The binder, an antibody Fv, covered one face of a helix and the loop that follows it on a DUF7693 domain-containing protein from Gammaproteobacteria, possibly a single domain of that protein. Nothing was measured: the complexes were predicted, and every effect on binding was inferred from those models.

Target sequence: MPCVSSREAWQCLRDAALGILALDIVARLPDGQIEVHVDGWSLSLLLDGEGLACCTGCQSPDGRQADLEQWHRYGTNPVDHLSIWERDRIEQLLKPIPIPL

Starting Fv: VH: DVQLQESGPSLVKPSQTLSLTCSVTGDSVTRIARSWIRKFPGNRLEYMGYVDVSGNGYYNPSLKSRISITRDTSKNQYYLDLNSVTTEDTATYYCANYYLQYWGQGTLVTVSA VL: DIVLTQSPATLSVTPGNSVSLSCRASQSVDDILHWYQQKSHESPRLLIKYASQRASGIPSRFSGSGSGTDFTLSINSVETEDFGMYFCQQTLDPIGTFGGGTKLEIK

A model of the two together, with the target as the first chain:
Amino acid sequence: MPCVSSREAWQCLRDAALGILALDIVARLPDGQIEVHVDGWSLSLLLDGEGLACCTGCQSPDGRQADLEQWHRYGTNPVDHLSIWERDRIEQLLKPIPIPL
Amino acid sequence: DVQLQESGPSLVKPSQTLSLTCSVTGDSVTRIARSWIRKFPGNRLEYMGYVDVSGNGYYNPSLKSRISITRDTSKNQYYLDLNSVTTEDTATYYCANYYLQYWGQGTLVTVSA
Amino acid sequence: DIVLTQSPATLSVTPGNSVSLSCRASQSVDDILHWYQQKSHESPRLLIKYASQRASGIPSRFSGSGSGTDFTLSINSVETEDFGMYFCQQTLDPIGTFGGGTKLEIK
């Protein structure tokens, strides 16, 4: 059962935070989850009232997957590897686009 | 099918601005950060800087405020401007994607009176 | 600034033998270190990313190892096409720095 490691998903999020790879928002869900694409990766990010809480799941370009259960079993969440600055940058990228007048 | 190609002058006089263009084909210039690297005589590589996916430039401190890296998404090109050049700026200049997986062929720029 | 020191500066090897090239960082770069090959009159080519991940199309005789400050590129059974310059680069700082290079030559 190949799965995506917490560090692999973190490397993807780090690249988005640094502006190395584009982060595209695909969907915003009512529960606070935001689905994003980064260079062929798909990730679900949970944003709560205190900011970016965790990555709830992802899929790599080659079809490998992981979610909260696998990451909790084997260690930390990808979001836990982000620095304060990287986390802030991801949160800014996840803000809604202003509606044009 | 991703290709990068440098274009610009091969000879620049001291104190002038060196301006180079990287033309990108097979990929969007906005998909990944875009870099400029130079190789001095004697095989030393210097990472000059990059323009990120939002169009913001980030530069090697050793180049101070002499450097600007910009892009034009409609032409699928990005640019290097290096001000106030001296003979120490003589090098082969490469454009490349951020991870340096795709490089241009390089263009030799000589700075000489 | 993070300084990368490559050794040896020149490495002479008979084809068929194996070699190891060293890159040492002045401070930890975690595993955020990459290896490149540059042959005469060619653009550099990415060999290894993140210390140990072989890039697409790179032969299995190339391998990388290390983390923190000490990194190694290994070439098993060197072939004549492998001669040239080898550079390491760190991108822990996104304005990455390069090592001074190791020249791999025939002898």
């Amino acid at each position: 059962m190949p799965c995506v490691s917490s560090r692999e998903a973190w490397q993807c999020l780090r690249d988005a935070a640094l502006g190395i790879l584009a982060l595209d928002i695909v969907a915003r869900l009512p529960d606070g989850q935001i689905e994003v694409h980064v260079d062929g990766w798909s990730l679900s990010l949970l944003l709560d009232g205190e900011g970016l809480a965790c990555c709830t799941g992802c899929q790599s370009p080659d079809g490998r997957q992981a979610d909260l259960e696998q990451w909790h079993r084997y260690g930390t969440n990808p979001v836990d590897h982000l620095s304060i600055w990287e986390r802030d940058r991801i949160e800014q990228l996840l803000k809604p686009i202003p509606i044009p007048l | 099918d991703v290709q990068l190609q440098e274009s610009g002058p091969s000879l620049v006089k001291p104190s002038q601005t060196l301006s180079l263009t990287c033309s990108v084909t097979g990929d969007s210039v906005t998909r990944i950060a875009r870099s400029w690297i130079r190789k001095f005589p004697g095989n030393r590589l210097e990472y000059m800087g990059y323009v990120d996916v939002s169009g913001n430039g980030y530069y090697n401190p050793s180049l101070k405020s002499r450097i600007s890296i910009t892009r034009d998404t409609s032409k699928n090109q990005y640019y290097l401007d290096l001000n106030s050049v001296t003979t120490e700026d003589t090098a082969t200049y490469y454009c490349a994607n951020y991870y340096l997986q795709y490089w241009g062929q390089g263009t030799l720029v000589t700075v000489s009176a | 600034d993070i300084v990368l020191t490559q050794s040896p500066a020149t490495l002479s090897v008979t084809p068929g033998n194996s070699v190891s090239l060293s890159c040492r960082a002045s401070q930890s770069v975690d595993d955020i270190l990459h290896w490149y090959q540059q042959k005469s009159h060619e653009s550099p080519r990415l060999l290894i990313k993140y210390a140990s991940q072989r890039a697409s199309g790179i032969p299995s005789r190339f391998s990388g190892s290390g983390s923190g400050t000490d990194f190694t590129l290994s070439i098993n059974s060197v072939e004549t096409e492998d001669f040239g310059m080898y550079f390491c680069q760190q991108t822990l700082d996104p304005i990455g720095t390069f090592g001074g290079g190791t020249k791999l030559e025939i002898k």

Binder residues are marked HC (heavy chain) or LC (light chain), and unmarked residues belong to the target. Numbering is sequential along each chain. Initially, HC lay against the Gly19 to Ala22 loop and reached Asp15 and Asp39, while LC met the helix at Arg7, Gln11, Arg14 and Leu18. Each mutant was built on, and compared with, the best design so far, the incumbent.

Leucine in place of HC Val53 (CDR-H2), with proline in place of LC Asp30 (CDR-L1), was predicted to weaken binding. Leucine kept valine's backbone hydrogen bond to Gly19 and its packing against Gly19, Leu21 and Ala22, and added Ile20. Uncharged proline gave up a salt bridge to Arg7. Either mutation could have been responsible.

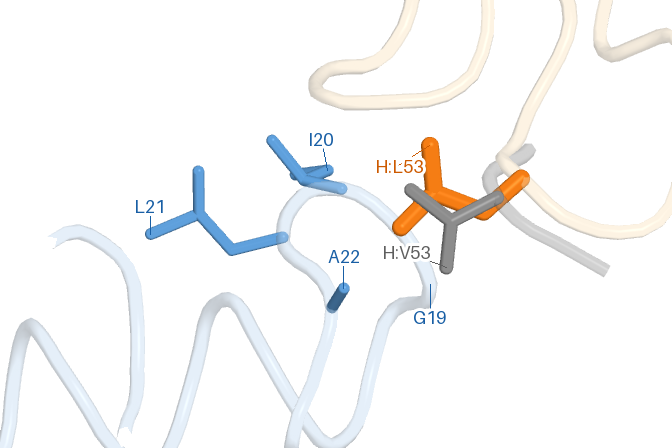
Leucine in place of HC Val53 beside Gly19 to Ala22, with the old side chain gray, the new one orange and target residues blue. These views use one predicted model apiece and draw its polar contacts as dashes; the text follows the consensus of the predictions, so the two can differ.

A mutant with aspartate, threonine and arginine in place of HC Tyr50, Asp52 and Val53 (CDR-H2), and isoleucine in place of LC Tyr50 (CDR-L2), was far less likely to bind, by the model. HC Asp52 and Val53 had rested on Gly19, and LC Tyr50 on Gln11. The mutant could not be placed reliably, so its contacts were unknown.

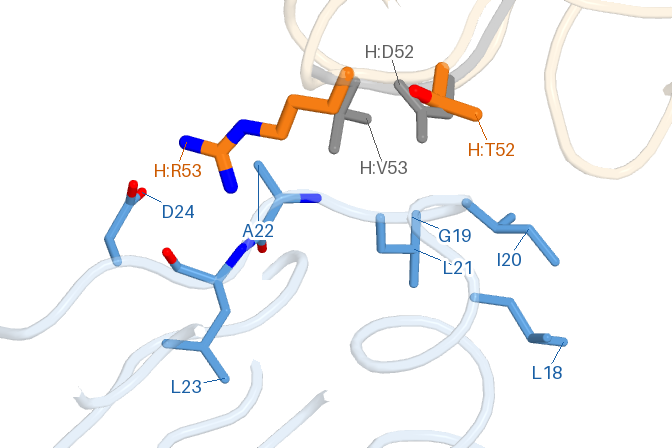
Arginine and threonine in place of HC Val53 and Asp52, overlaid on the incumbent's pose near Leu18 to Asp24.

Isoleucine in place of HC Val53 and asparagine in place of LC Asp31 (CDR-L1) left predicted binding about level. Isoleucine, also hydrophobic and beta-branched, reproduced valine's contacts. Asparagine lost a salt bridge to Arg7, which may have been dispensable while LC Asp30 remained.

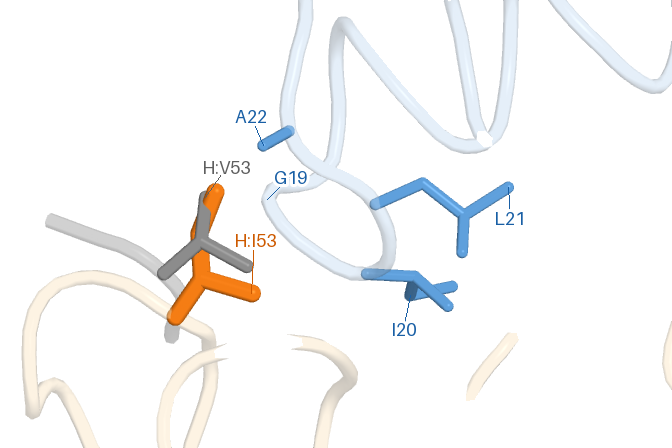
Isoleucine in place of HC Val53, beside Gly19 to Ala22.

Histidine and tyrosine in place of HC Thr30 (CDR-H1) and Val53, plus isoleucine and tyrosine in place of LC Thr91 and Leu92 (CDR-L3), were predicted to impair binding severely. Histidine, like threonine, only grazed Ala22. HC Tyr53 lost the packing on Leu21, perhaps through its bulk, and LC Ile91 lost a backbone hydrogen bond to Arg14, though LC Tyr92 kept its own. HC Arg31 switched from Asp39 to Asp24.

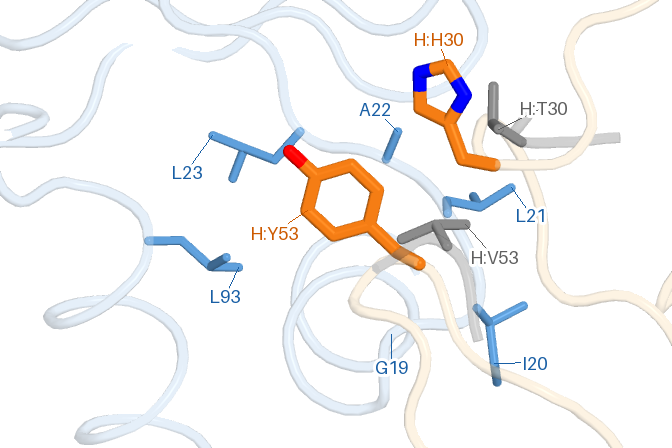
Tyrosine and histidine in place of HC Val53 and Thr30, near Gly19 to Leu23 and Leu93.

With serine and methionine in place of HC Asp52 and Val53, the Fv was predicted to bind much worse. No dependable pose emerged. Both original residues had lain against Gly19, suggesting that this part of CDR-H2 helped seat the loop.

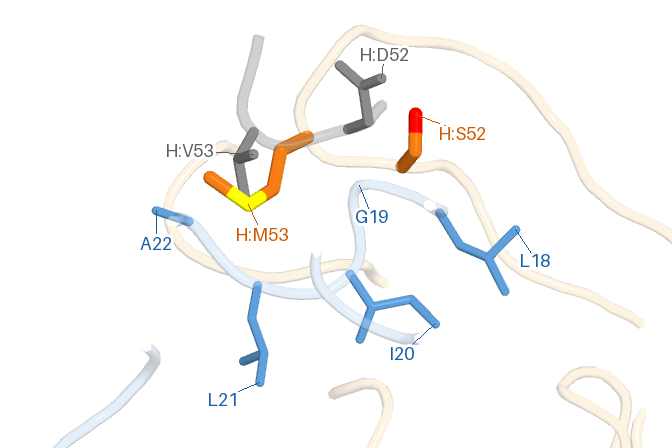
Methionine and serine in place of HC Val53 and Asp52, near Leu18 to Ala22.

Aspartate in place of HC Gln101 (CDR-H3) was predicted to improve binding, and this mutant became the incumbent. Neither residue touched the target consistently. HC Tyr99 gained packing on Leu21 as HC Ile32 left Ile20, but the same exchange had appeared in mutants that brought no benefit, so the contacts did not explain the gain.

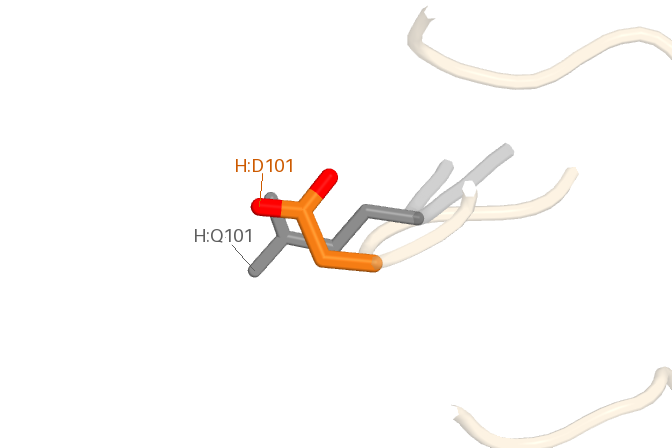
Aspartate in place of HC Gln101, with no target residue close enough to draw.

Methionine in place of HC Tyr50, together with glutamine in place of LC Thr91, was predicted to diminish binding. Glutamine preserved the backbone hydrogen bond to Arg14. However, the tyrosine's glancing contact with Leu18 disappeared, as did the packing of LC Pro94 there, so poorer cover of that hydrophobic residue was a plausible cause.

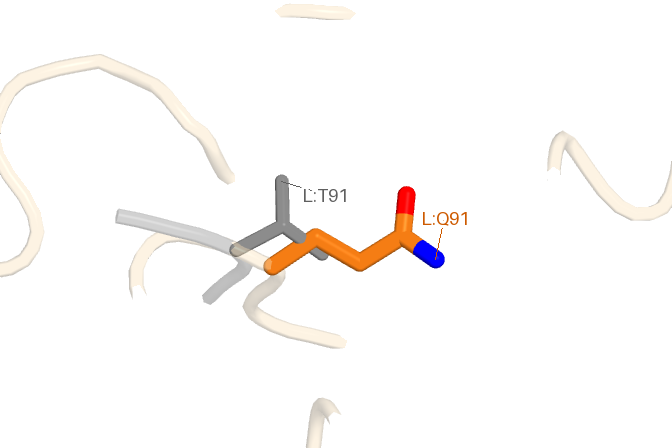
Glutamine in place of LC Thr91, with no target residue near enough to show.

Lysine in place of HC Arg34 (CDR-H1) made no appreciable difference to predicted binding and was set aside. It conserved the positive charge, and neither side chain held a steady target contact.

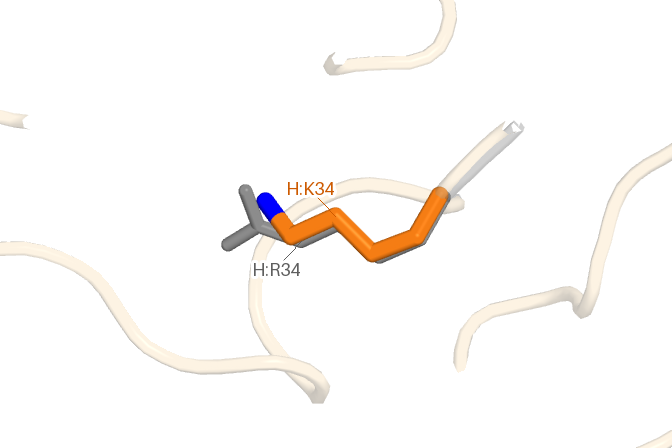
Lysine in place of HC Arg34, with no target residue in drawing range.

Leucine in place of LC Ile32 (CDR-L1) and lysine in place of LC Gln53 (CDR-L2) were predicted to strengthen binding, and both were carried forward. Isoleucine had packed against Trp10, whereas leucine brushed Arg7, Trp10, Gln11 and Arg14. Lysine lost glutamine's faint contact with Gln11. These changes offered no clear explanation, and neither mutation was tested alone.

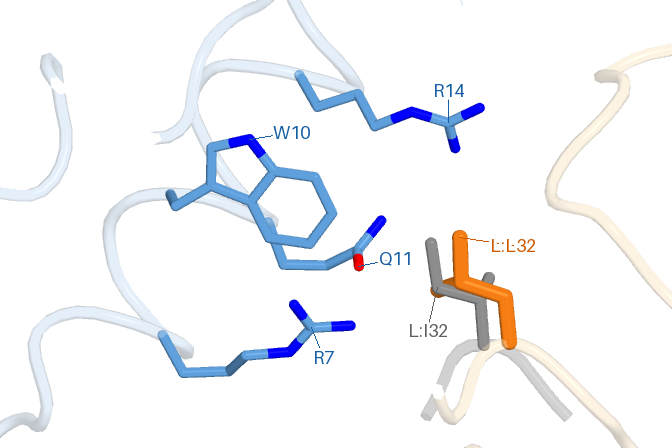
Leucine in place of LC Ile32, among Arg7, Trp10, Gln11 and Arg14.

The mutant carrying glycine in place of HC Tyr99 (CDR-H3) and aspartate in place of LC Leu92 was less likely to bind, by the model. Tyrosine had hydrogen-bonded to Asp15 and packed against Asp15, Ile20 and Leu21, and glycine did none of this. Since LC Asp92 kept the backbone bond to Arg14 and LC Asp31 gained a hydrogen bond to Gln11, the missing ring was the likelier cause.

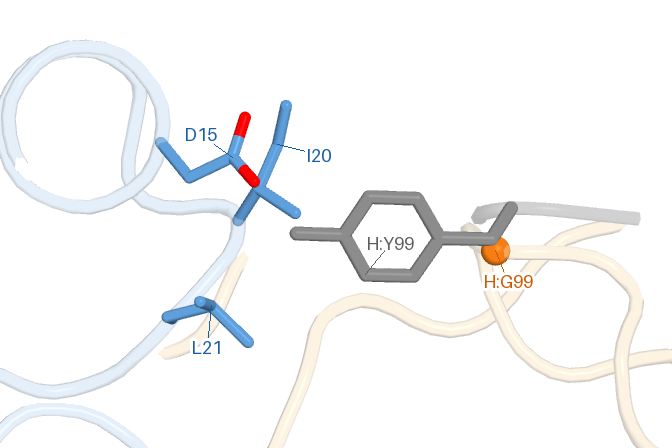
Glycine in place of HC Tyr99, near Asp15, Ile20 and Leu21.

Lysine in place of HC Val53, on its own, was predicted to weaken binding sharply. The backbone bond to Gly19 and the packing partners were unchanged, so the contacts alone did not account for it. A long, charged side chain probably suited this nonpolar loop poorly.

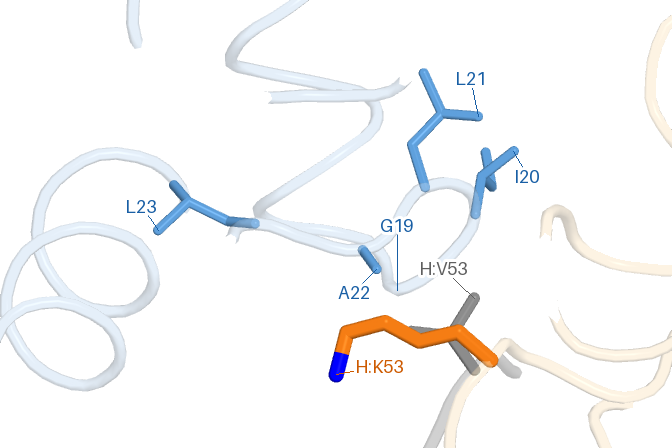
Lysine in place of HC Val53, beside Gly19 to Leu23.

Predicted binding held about steady with isoleucine in place of HC Val29 (CDR-H1) and glutamate in place of LC Leu92, and the incumbent stayed. HC position 29 made no lasting target contact either way. Glutamate bonded to Arg14 through its backbone, as leucine had, and formed no salt bridge despite its charge.

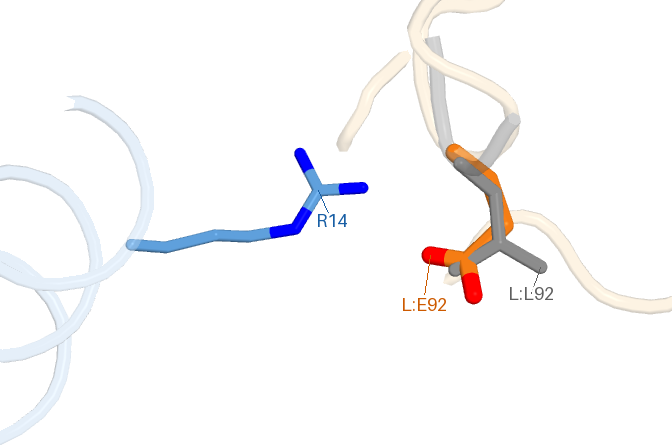
Glutamate in place of LC Leu92, beside Arg14.

Isoleucine, lysine and histidine in place of HC Val29, Arg34 and Tyr58 (CDR-H2), with glutamate in place of LC Leu92, were predicted to boost binding, and all four entered the incumbent. None of the HC sites contacted the target steadily, and LC Glu92 kept the backbone bond to Arg14. Elsewhere, HC Arg31 traded its Asp39 salt bridge for one with Asp24 and added a backbone hydrogen bond to Ala22, while LC Lys53 paired with Glu8. Only the histidine was new, but it was never isolated, so the gain belonged to the combination.

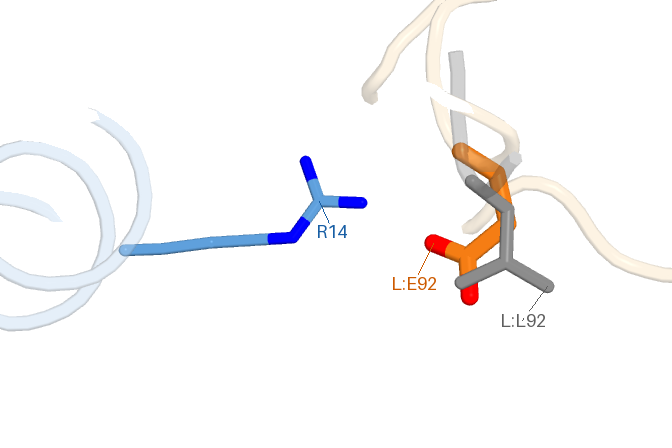
Glutamate in place of LC Leu92 in this four-mutation design, beside Arg14.

Tryptophan, serine and methionine in place of HC Ala33 (CDR-H1), Val53 and Tyr98 (CDR-H3), plus glutamate in place of LC Asp30, gave a mutant predicted to bind far worse. Its pose was too uncertain to interpret. HC Ala33 and Tyr98 had both packed on Ile20, the alanine also bonding backbone to backbone, so tryptophan may have crowded a close fit.

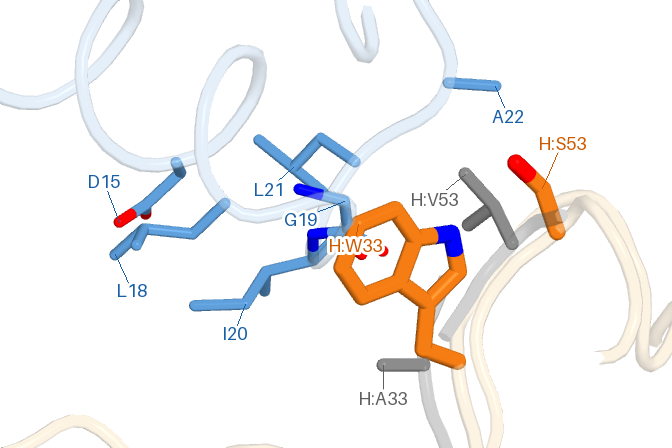
Tryptophan and serine in place of HC Ala33 and Val53, superimposed on the incumbent's pose near Asp15 and Leu18 to Ala22.

Phenylalanine in place of HC Arg31 (CDR-H1) was predicted to impair binding. The backbone bond to Ala22 survived but the salt bridge to Asp24 did not, which suggested that the positive charge mattered.

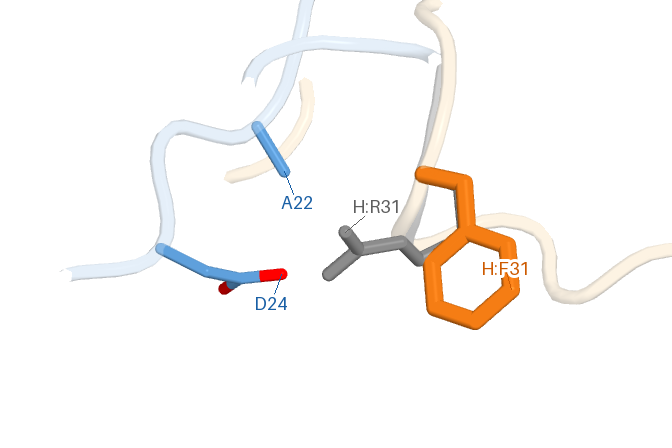
Phenylalanine in place of HC Arg31, near Ala22 and Asp24.

Tyrosines in place of HC Arg31 and Ile32 (CDR-H1), threonine in place of HC Asp52 and arginine in place of LC Lys53 were predicted to diminish binding greatly. HC Tyr32 kept the packing on Leu21 and added a hydrogen bond to Asp39, and threonine still lay against Gly19. The salt bridges to Asp24 and Glu8 were both lost, however, and probably contributed to the drop.

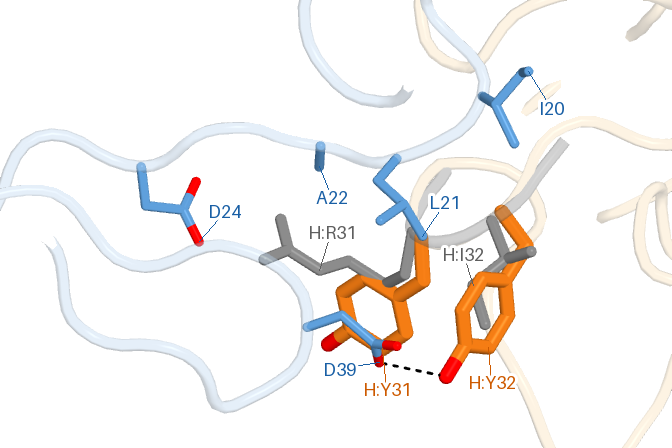
Tyrosines in place of HC Ile32 and Arg31, near Ile20 to Ala22, Asp24 and Asp39.

The best design carried HC Ile29, Lys34, His58 and Asp101 with LC Leu32, Lys53 and Glu92. It was predicted to bind far better than the starting Fv, with a confidently modelled interface.

Final Fv: VH: DVQLQESGPSLVKPSQTLSLTCSVTGDSITRIAKSWIRKFPGNRLEYMGYVDVSGNGHYNPSLKSRISITRDTSKNQYYLDLNSVTTEDTATYYCANYYLDYWGQGTLVTVSA VL: DIVLTQSPATLSVTPGNSVSLSCRASQSVDDLLHWYQQKSHESPRLLIKYASKRASGIPSRFSGSGSGTDFTLSINSVETEDFGMYFCQQTEDPIGTFGGGTKLEIK

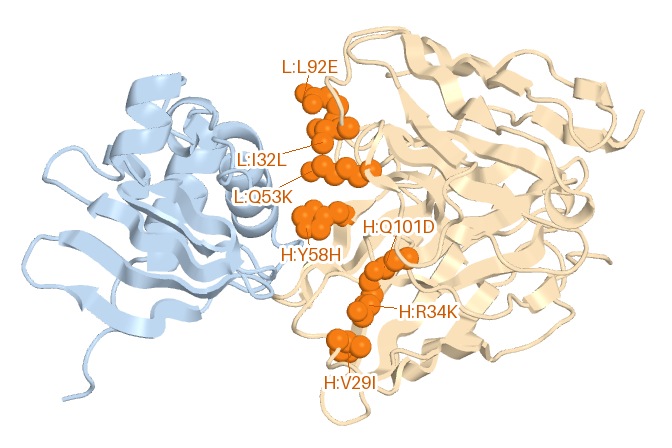
The final complex, with the target pale blue, the binder pale orange and the mutated side chains as orange spheres.

The predictions favored preserving the grip on Gly19 to Ala22, with backbone hydrogen bonds from HC positions 31, 33 and 53. They favored valine, or perhaps isoleucine, at HC 53, arginine at HC 31 facing Asp24, and tyrosine at HC 99 spanning Asp15, Ile20 and Leu21. HC Ala33, Asp52 and Tyr98 were best left alone, though each was changed only alongside other mutations. Along the helix, the favored design set LC Asp30 and Asp31 against Arg7, LC Lys53 against Glu8, LC Tyr50 on Gln11 and LC Pro94 on Leu18. LC 92, which bonded to Arg14 through its backbone, appeared tolerant. The models argued against charge or bulk at HC 53, aromatics at HC 31 and uncovering Leu18. The predicted gains all came from mutations outside the HC residues that gripped the loop.